# A Four-Helix Minibinder on an Archaeal Mut7-C RNase Domain

The target is a Mut7-C RNAse domain-containing protein from Archaea, and the sequence used here may be one domain of a longer chain. The binder is a 94-residue minibinder built from four helices. Every structure and every binding outcome described below is computed from predicted structures; none has been measured in an experiment.

Target sequence: MQRPTVLLDEQLFGLDEYLRDLGWTTRKVRPGITDDEVVNLATENKYIVVSLDKKLLSRCRVMGIPSVDLGLEVQAKIVHQSLQRIMTSQGSFERPEGS

Starting design: SDADNAIIFIVLLFAQRGKLDKGSPEYAEYSRIGSLLMRAARELAGNPAFRAALARHRRRLQRQARRRGKDDPEVAAYYANELEVFERIRRELS

In the modelled complex, the binder covers two neighboring helical stretches of the target. One runs from Phe13 to Asp21 and mixes nonpolar residues with the acidic Asp16, Glu17 and Asp21. The other runs from Leu72 to Gln90 and presents a largely nonpolar face that includes Val79, Leu83, Ile86 and Met87. Loop residues such as Gln11, Pro31 and Leu52 lie at the edges.

Helix 1 of the binder supplies much of the nonpolar contact. Its Phe9 rests against target Gln75, Ile78 and Val79, its Ile10 against Val79, and its Leu13 against Leu72. At one end, binder Asp2 forms a salt bridge with target Arg85. Helix 2 adds Tyr30 and Ile33 beside target Leu72, and Leu44 beside Leu83, Ile86 and Met87. Helix 3 is the charged side of the interface: binder Arg60 and Arg63 pair with target Glu17, and Arg60 also reaches Asp21. Helix 4 places Tyr78 and Tyr79 against target Phe13.

Each mutant below is compared with the baseline, meaning the best design so far. The starting design is the first baseline.

## 1. Leu13→Ile

The mutation is Leu13→Ile, in the middle of binder helix 1. The mutant comes out ahead in the prediction and becomes the new baseline. Leu13 lies against target Leu72; Ile13 keeps that contact and adds one with target Gln75. Elsewhere, binder Phe9 loses its contact with target Val79. Both side chains are nonpolar and similar in size, so the likeliest reason is shape: isoleucine's branching may suit this spot better.

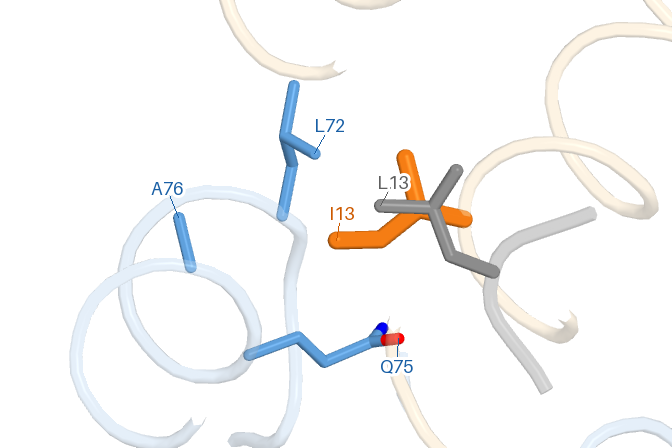
Close-up of Leu13→Ile, with the old side chain in gray, the new one in orange, and target residues Leu72, Gln75 and Ala76 in blue. Dashes in these pictures mark polar contacts in a single prediction; the text follows the consensus of the predictions, so the two can differ.

## 2. Leu44→Met

This mutant carries Leu44→Met, on binder helix 2. It scores below the baseline, which is kept. Leu44 touches target Leu83, Ile86 and Met87, whereas Met44 touches only Ile86 and Met87. The neighboring binder residue Glu43 also loses its contact with target Met87. Methionine is nonpolar too, so polarity is not the issue; its more flexible chain may simply fill this site less well.

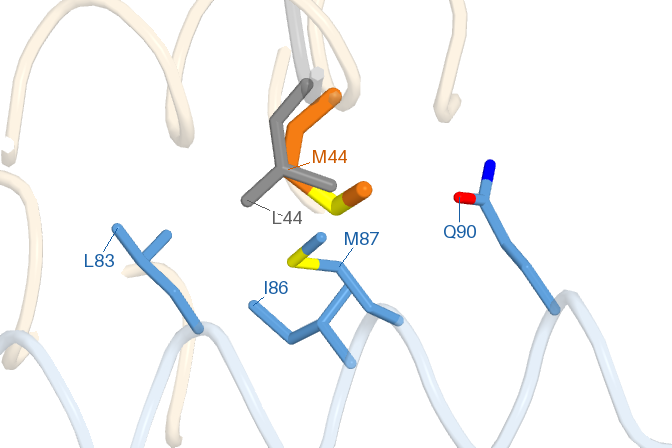
Close-up of Leu44→Met beside target residues Leu83, Ile86, Met87 and Gln90.

## 3. Phe50→Arg

Here Phe50→Arg changes a residue on binder helix 3. The mutation is predicted to diminish binding, and the baseline stands. Phe50 is a marginal contact, only grazing target Leu83 and Ile86, and Arg50 makes no lasting contact with the target at all. Binder Phe9 does regain target Val79, but that does not rescue the prediction. A plausible reason is that a positive charge gains nothing beside two nonpolar target residues.

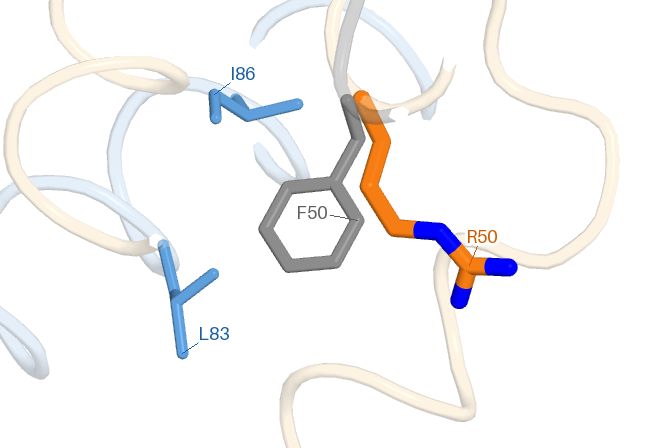
Close-up of Phe50→Arg near target residues Leu83 and Ile86.

## 4. Arg60→Lys

Arg60→Lys swaps one basic residue for another on binder helix 3. It is predicted to be tolerated, with binding essentially unchanged, and the baseline is retained. In the baseline, Arg60 forms a salt bridge with target Glu17 and lies against target Tyr18. Lys60 keeps the contact with Tyr18 but pairs with target Asp21 instead. The probable explanation is that either basic side chain can find an acidic partner on this part of the target.

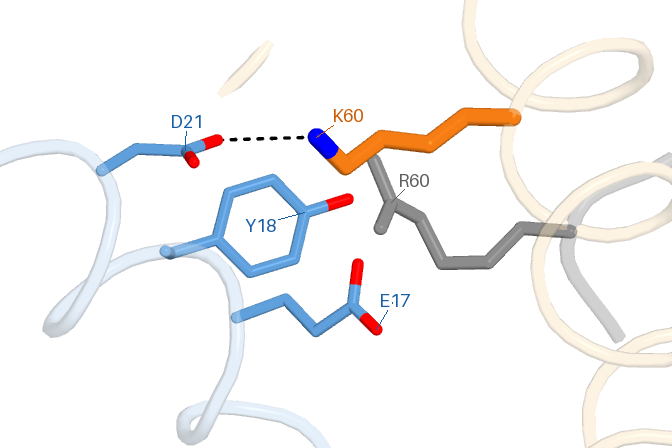
Close-up of Arg60→Lys with target residues Glu17, Tyr18 and Asp21.

## 5. Glu74→Ala

Glu74→Ala replaces a charged residue with a small nonpolar one on binder helix 4. The mutant scores above the baseline and takes its place. Glu74 has only a glancing contact with target Pro31, while Ala74 settles firmly against it. Glutamate forms no salt bridge here to offset its charge, so the gain may come from matching a nonpolar side chain to a nonpolar proline.

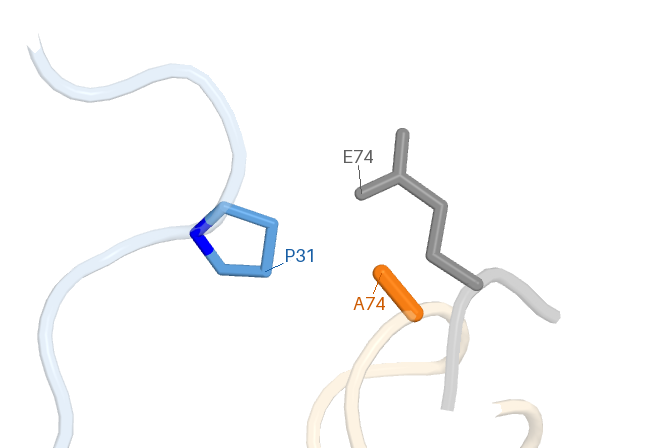
Close-up of Glu74→Ala at target residue Pro31.

## 6. Ile33→Thr

The mutation Ile33→Thr falls on binder helix 2. It is predicted to be harmless, neither raising nor lowering binding appreciably, and the baseline does not change. Ile33 and Thr33 both rest against target Leu72. Threonine is smaller and more polar, yet it keeps this contact, which probably explains why the substitution costs so little.

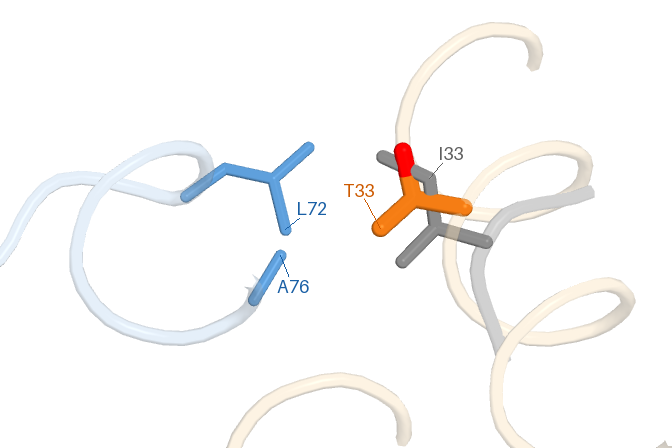
Close-up of Ile33→Thr with target residues Leu72 and Ala76.

## 7. Gly46→Ala

Gly46→Ala adds a single methyl group in the loop after binder helix 2. The mutant is predicted to bind about as well as the baseline, which remains in place. Neither Gly46 nor Ala46 has a lasting contact with the target. With no direct role at the interface before or after, a neutral outcome is unsurprising.

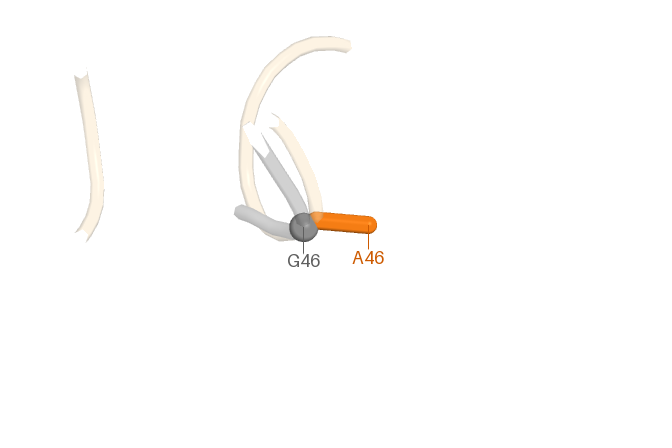
Close-up of Gly46→Ala, where no target residue is close enough to be drawn.

## 8. Tyr79→Phe

Tyr79→Phe removes a hydroxyl group from an aromatic side chain on binder helix 4. The mutation is predicted to be tolerated, with no clear change, and the baseline carries on. Tyr79 lightly touches target Phe13, Asp16 and Lys28. Phe79 makes firmer contact with target Phe13 and Gly14. The extra nonpolar contact does not translate into a predicted gain, and the hydroxyl appears dispensable.

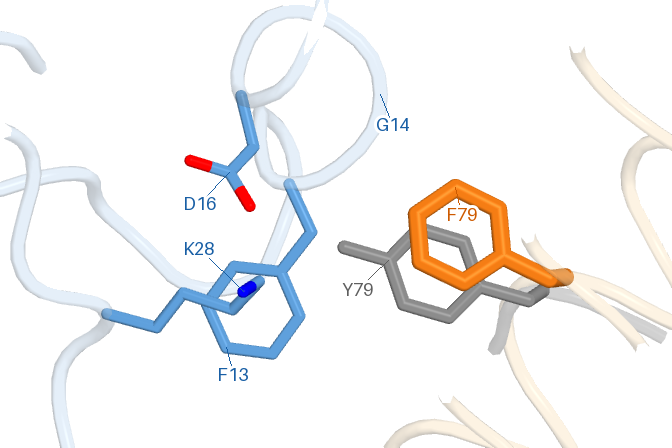
Close-up of Tyr79→Phe with target residues Phe13, Gly14, Asp16 and Lys28.

## 9. Ile10→Glu + Tyr30→Lys

This mutant combines Ile10→Glu on binder helix 1 with Tyr30→Lys on helix 2. Together they are predicted to be severely damaging, and the baseline is kept. Ile10 sits against target Val79, and Tyr30 against target Leu72. For the mutant, the prediction gives no placement reliable enough to read contacts from. Putting charged side chains beside nonpolar target residues is a likely cause, but the pair was only modelled together, so the harm cannot be assigned to either mutation.

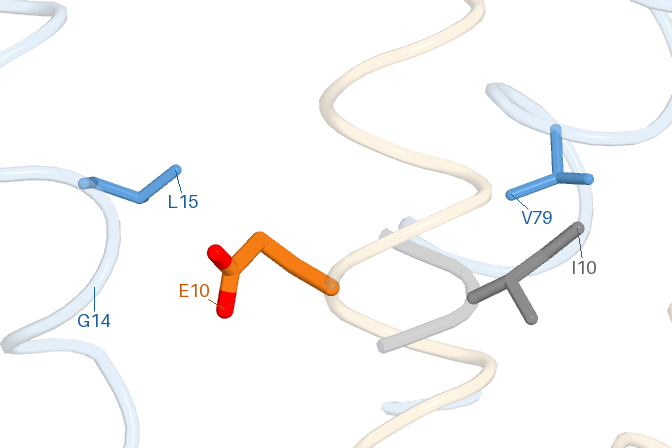
Close-up of Ile10→Glu, with the mutant laid onto the earlier design's pose, near target residues Gly14, Leu15 and Val79.

## 10. Leu12→Ile

Leu12→Ile alters binder helix 1 one position before Ile13. The mutant comes out behind in the prediction, so the baseline holds. The binder's Leu12 contacts target Leu15, whereas Ile12 shifts to target Leu12. Binder Gln16 loses its hydrogen bond to target Gln75, although Phe9 gains contact with target Val79. Since leucine and isoleucine are equally nonpolar, the difference in shape is the probable source of the loss.

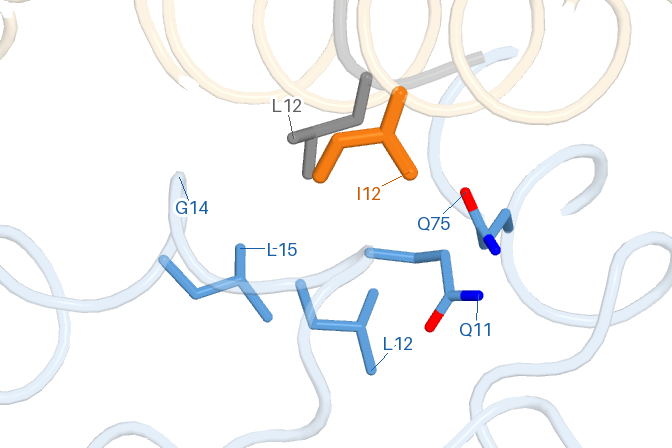
Close-up of Leu12→Ile with target residues Gln11, Leu12, Gly14, Leu15 and Gln75.

## 11. Asn5→Leu + Tyr78→Ile

This mutant pairs Asn5→Leu on binder helix 1 with Tyr78→Ile on helix 4. The combination is predicted to boost binding and becomes the new baseline.

Asn5 only brushes target Ile78 and Ser82, while Leu5 lies against target Tyr18 and Ile78. At the other site, the binder's Tyr78 hydrogen-bonds to the backbone of target Gln11 and Gly14 and contacts Gln11, Phe13 and Gly14. Its replacement, Ile78, gives up those hydrogen bonds and rests against target Glu10, Phe13 and Pro31.

Other binder residues adjust as well. Asp4 gains target Tyr18, Ile8 gains Leu15 and Phe9 gains Leu70, while Leu12 loses Leu15 and His57 loses its contacts with Tyr18. Added nonpolar contact may outweigh the lost hydrogen bonds, but the two mutations are not separated, so neither can claim the gain.

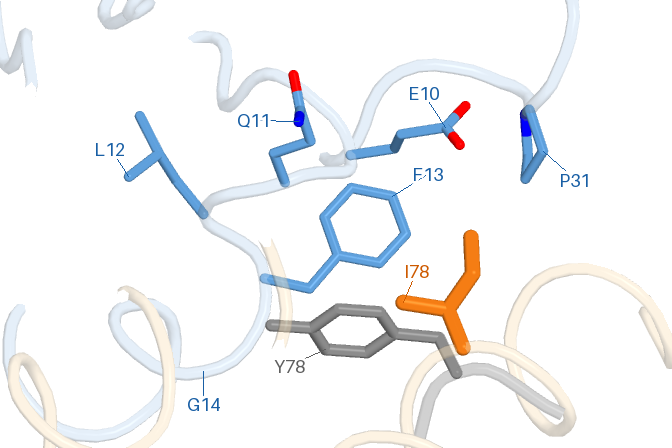
Close-up of Tyr78→Ile with target residues Glu10, Gln11, Leu12, Phe13, Gly14 and Pro31.

## 12. Asp4→Met

Asp4→Met exchanges an acidic residue for a nonpolar one near the start of binder helix 1. It is predicted to be harmless, leaving binding about level, and the baseline stays. Asp4 and Met4 both contact target Tyr18, and binder Asn47 gains contact with target Gln90. Tyr18 offers both an aromatic ring and a polar hydroxyl, which may be why it accepts such different neighbors.

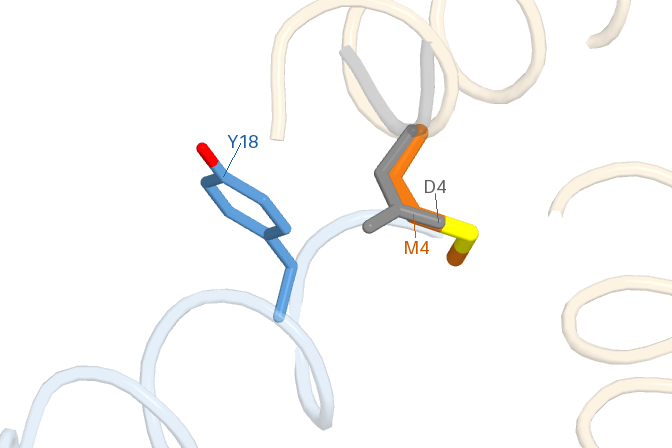
Close-up of Asp4→Met beside target residue Tyr18.

## 13. Tyr79→Met

Tyr79→Met returns to binder helix 4, now replacing the aromatic ring with a flexible nonpolar chain. Predicted binding is again about the same, and the baseline is unchanged. Tyr79 hydrogen-bonds to the backbone of target Phe13 and contacts Phe13 and Lys28; Met79 keeps only the contact with Phe13. As with Phe79, a sizeable side chain that still reaches target Phe13 seems to be enough.

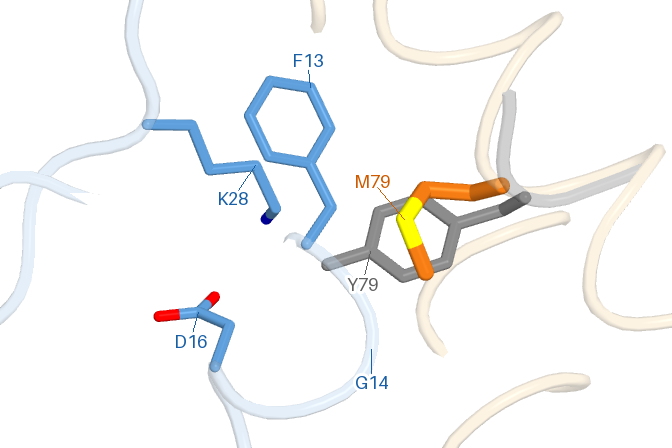
Close-up of Tyr79→Met with target residues Phe13, Gly14, Asp16 and Lys28.

## 14. Ile8→Phe

Ile8→Phe places a larger, aromatic side chain on binder helix 1. The mutation is predicted to be strongly damaging, and the baseline is retained. Ile8 contacts target Leu15 and Tyr18; Phe8 keeps both and adds Gly14. Binder Arg60 also gains a salt bridge with target Glu17. Against this, the binder's Leu5 loses target Ile78, Phe9 loses Leu70, and Leu12 loses the target's own Leu12. The added bulk probably disturbs its neighbors more than its new contact repays.

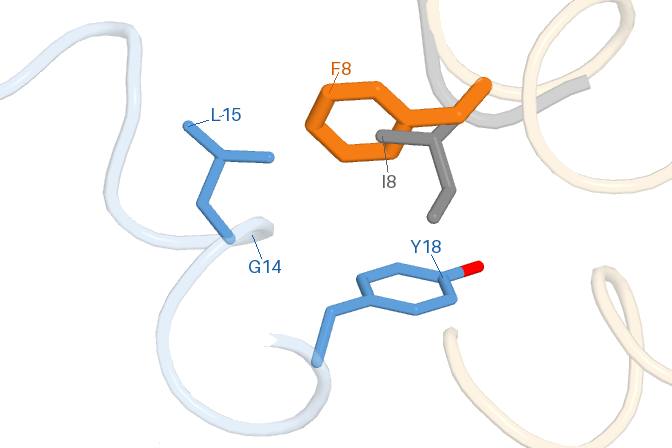
Close-up of Ile8→Phe with target residues Gly14, Leu15 and Tyr18.

## 15. Ala6→Leu

Ala6→Leu enlarges a small nonpolar residue on binder helix 1. The mutant scores far below the baseline, which remains the reference. Ala6 sits against target Leu83. With Leu6, the predicted complex is too uncertain for its contacts to be interpreted. Both residues are nonpolar, so size is the likely problem: the site may have no room for a longer side chain.

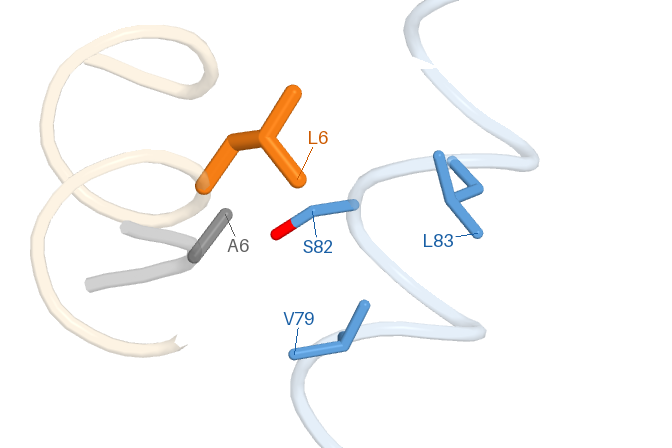
Close-up of Ala6→Leu with target residues Val79, Ser82 and Leu83.

## 16. Leu12→His + Gln16→Tyr

This mutant joins Leu12→His and Gln16→Tyr, both on binder helix 1. The pair is predicted to be highly harmful, and the baseline is kept. His12 still touches the target's Leu12 and adds contact and a hydrogen bond with Gln75, plus a hydrogen bond to the backbone of Gln11. Tyr16 keeps contact with target Gln11 and Leu52 but loses both of Gln16's hydrogen bonds, to Gln75 and to the backbone of Gln11. Binder Leu37, Gln64 and Tyr79 each lose a contact too. The new polar contacts evidently do not compensate, but the separate effects of the two mutations remain unknown.

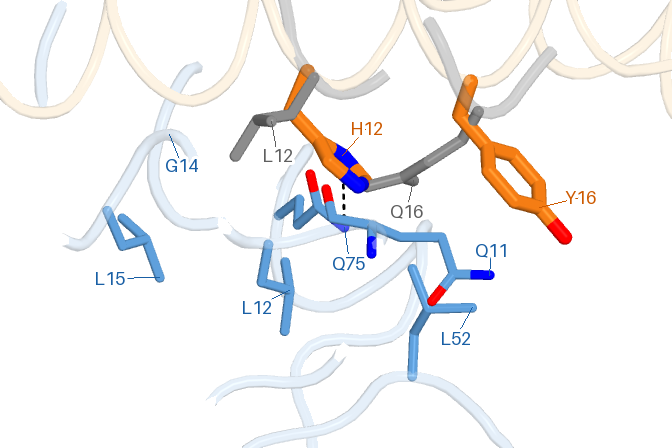
Close-up of Leu12→His + Gln16→Tyr with target residues Gln11, Leu12, Gly14, Leu15, Leu52 and Gln75.

## 17. Leu37→Trp

Leu37→Trp introduces a much larger aromatic residue on binder helix 2. It is predicted to diminish binding greatly, so the baseline stands. Leu37 contacts target Ala76 and Val79, and Trp37 keeps both while adding Gln75. Meanwhile binder Phe9 loses target Leu70, Ile10 loses Val79 and Ile13 loses Gln75. The extra bulk may push helix 1 out of its favorable placement.

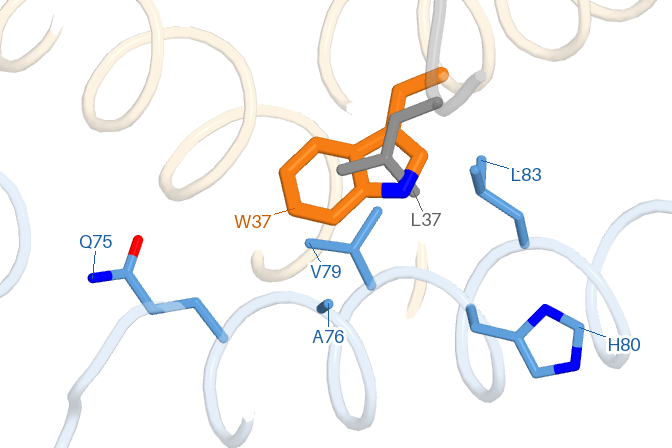
Close-up of Leu37→Trp with target residues Gln75, Ala76, Val79, His80 and Leu83.

## The best design

The best design overall is the mutant from trial 11. It carries Leu13→Ile + Glu74→Ala + Asn5→Leu + Tyr78→Ile and is predicted to bind far better than the starting design.

Final design: SDADLAIIFIVLIFAQRGKLDKGSPEYAEYSRIGSLLMRAARELAGNPAFRAALARHRRRLQRQARRRGKDDPAVAAIYANELEVFERIRRELS

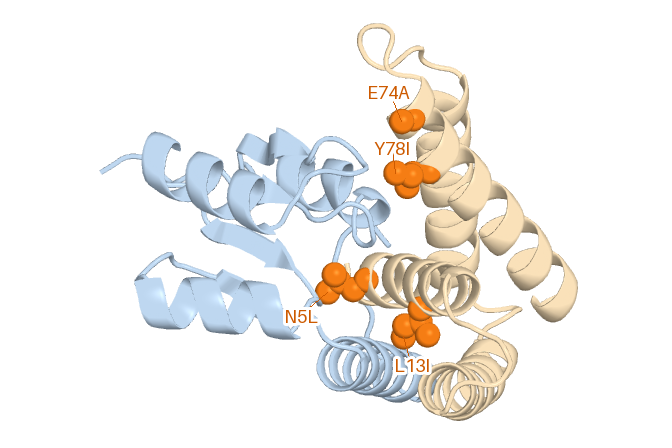
The whole final complex, with the target in pale blue, the binder in pale orange, and the side chains that differ from the start shown as orange spheres.

## What this target wants from a binder

The predictions favor a closely fitted nonpolar helix 1 lying along the target's Leu72 to Ile86 stretch and reaching Leu15 and Tyr18. Position 13 prefers isoleucine to leucine, while position 12 prefers leucine to isoleucine, so shape matters even between near-identical side chains. Position 8 favors isoleucine over phenylalanine, and position 6 favors a small alanine over leucine. Position 4 is permissive, accepting aspartate or methionine beside target Tyr18.

On helix 2, leucine is favored at position 37 over tryptophan and at position 44 over methionine. Position 33 accepts isoleucine or threonine against target Leu72. On helix 3, a basic residue at position 60 suits the acidic Glu17 and Asp21, and lysine serves about as well as arginine. Position 50 favors phenylalanine over arginine. On helix 4, alanine is preferred to glutamate beside target Pro31, and position 79 accepts tyrosine, phenylalanine or methionine against target Phe13.

Some lessons stay joint. Leu5 and Ile78 are favored as a pair, with their separate contributions unknown. The losses from Glu10 with Lys30, and from His12 with Tyr16, are likewise unassigned.

The main things to avoid, then, are charges facing nonpolar target residues without a partner, and larger side chains where helices 1 and 2 already fit closely. An added contact is not a reliable sign of improvement: Phe8 and Trp37 each gain one, yet both are predicted to be far worse.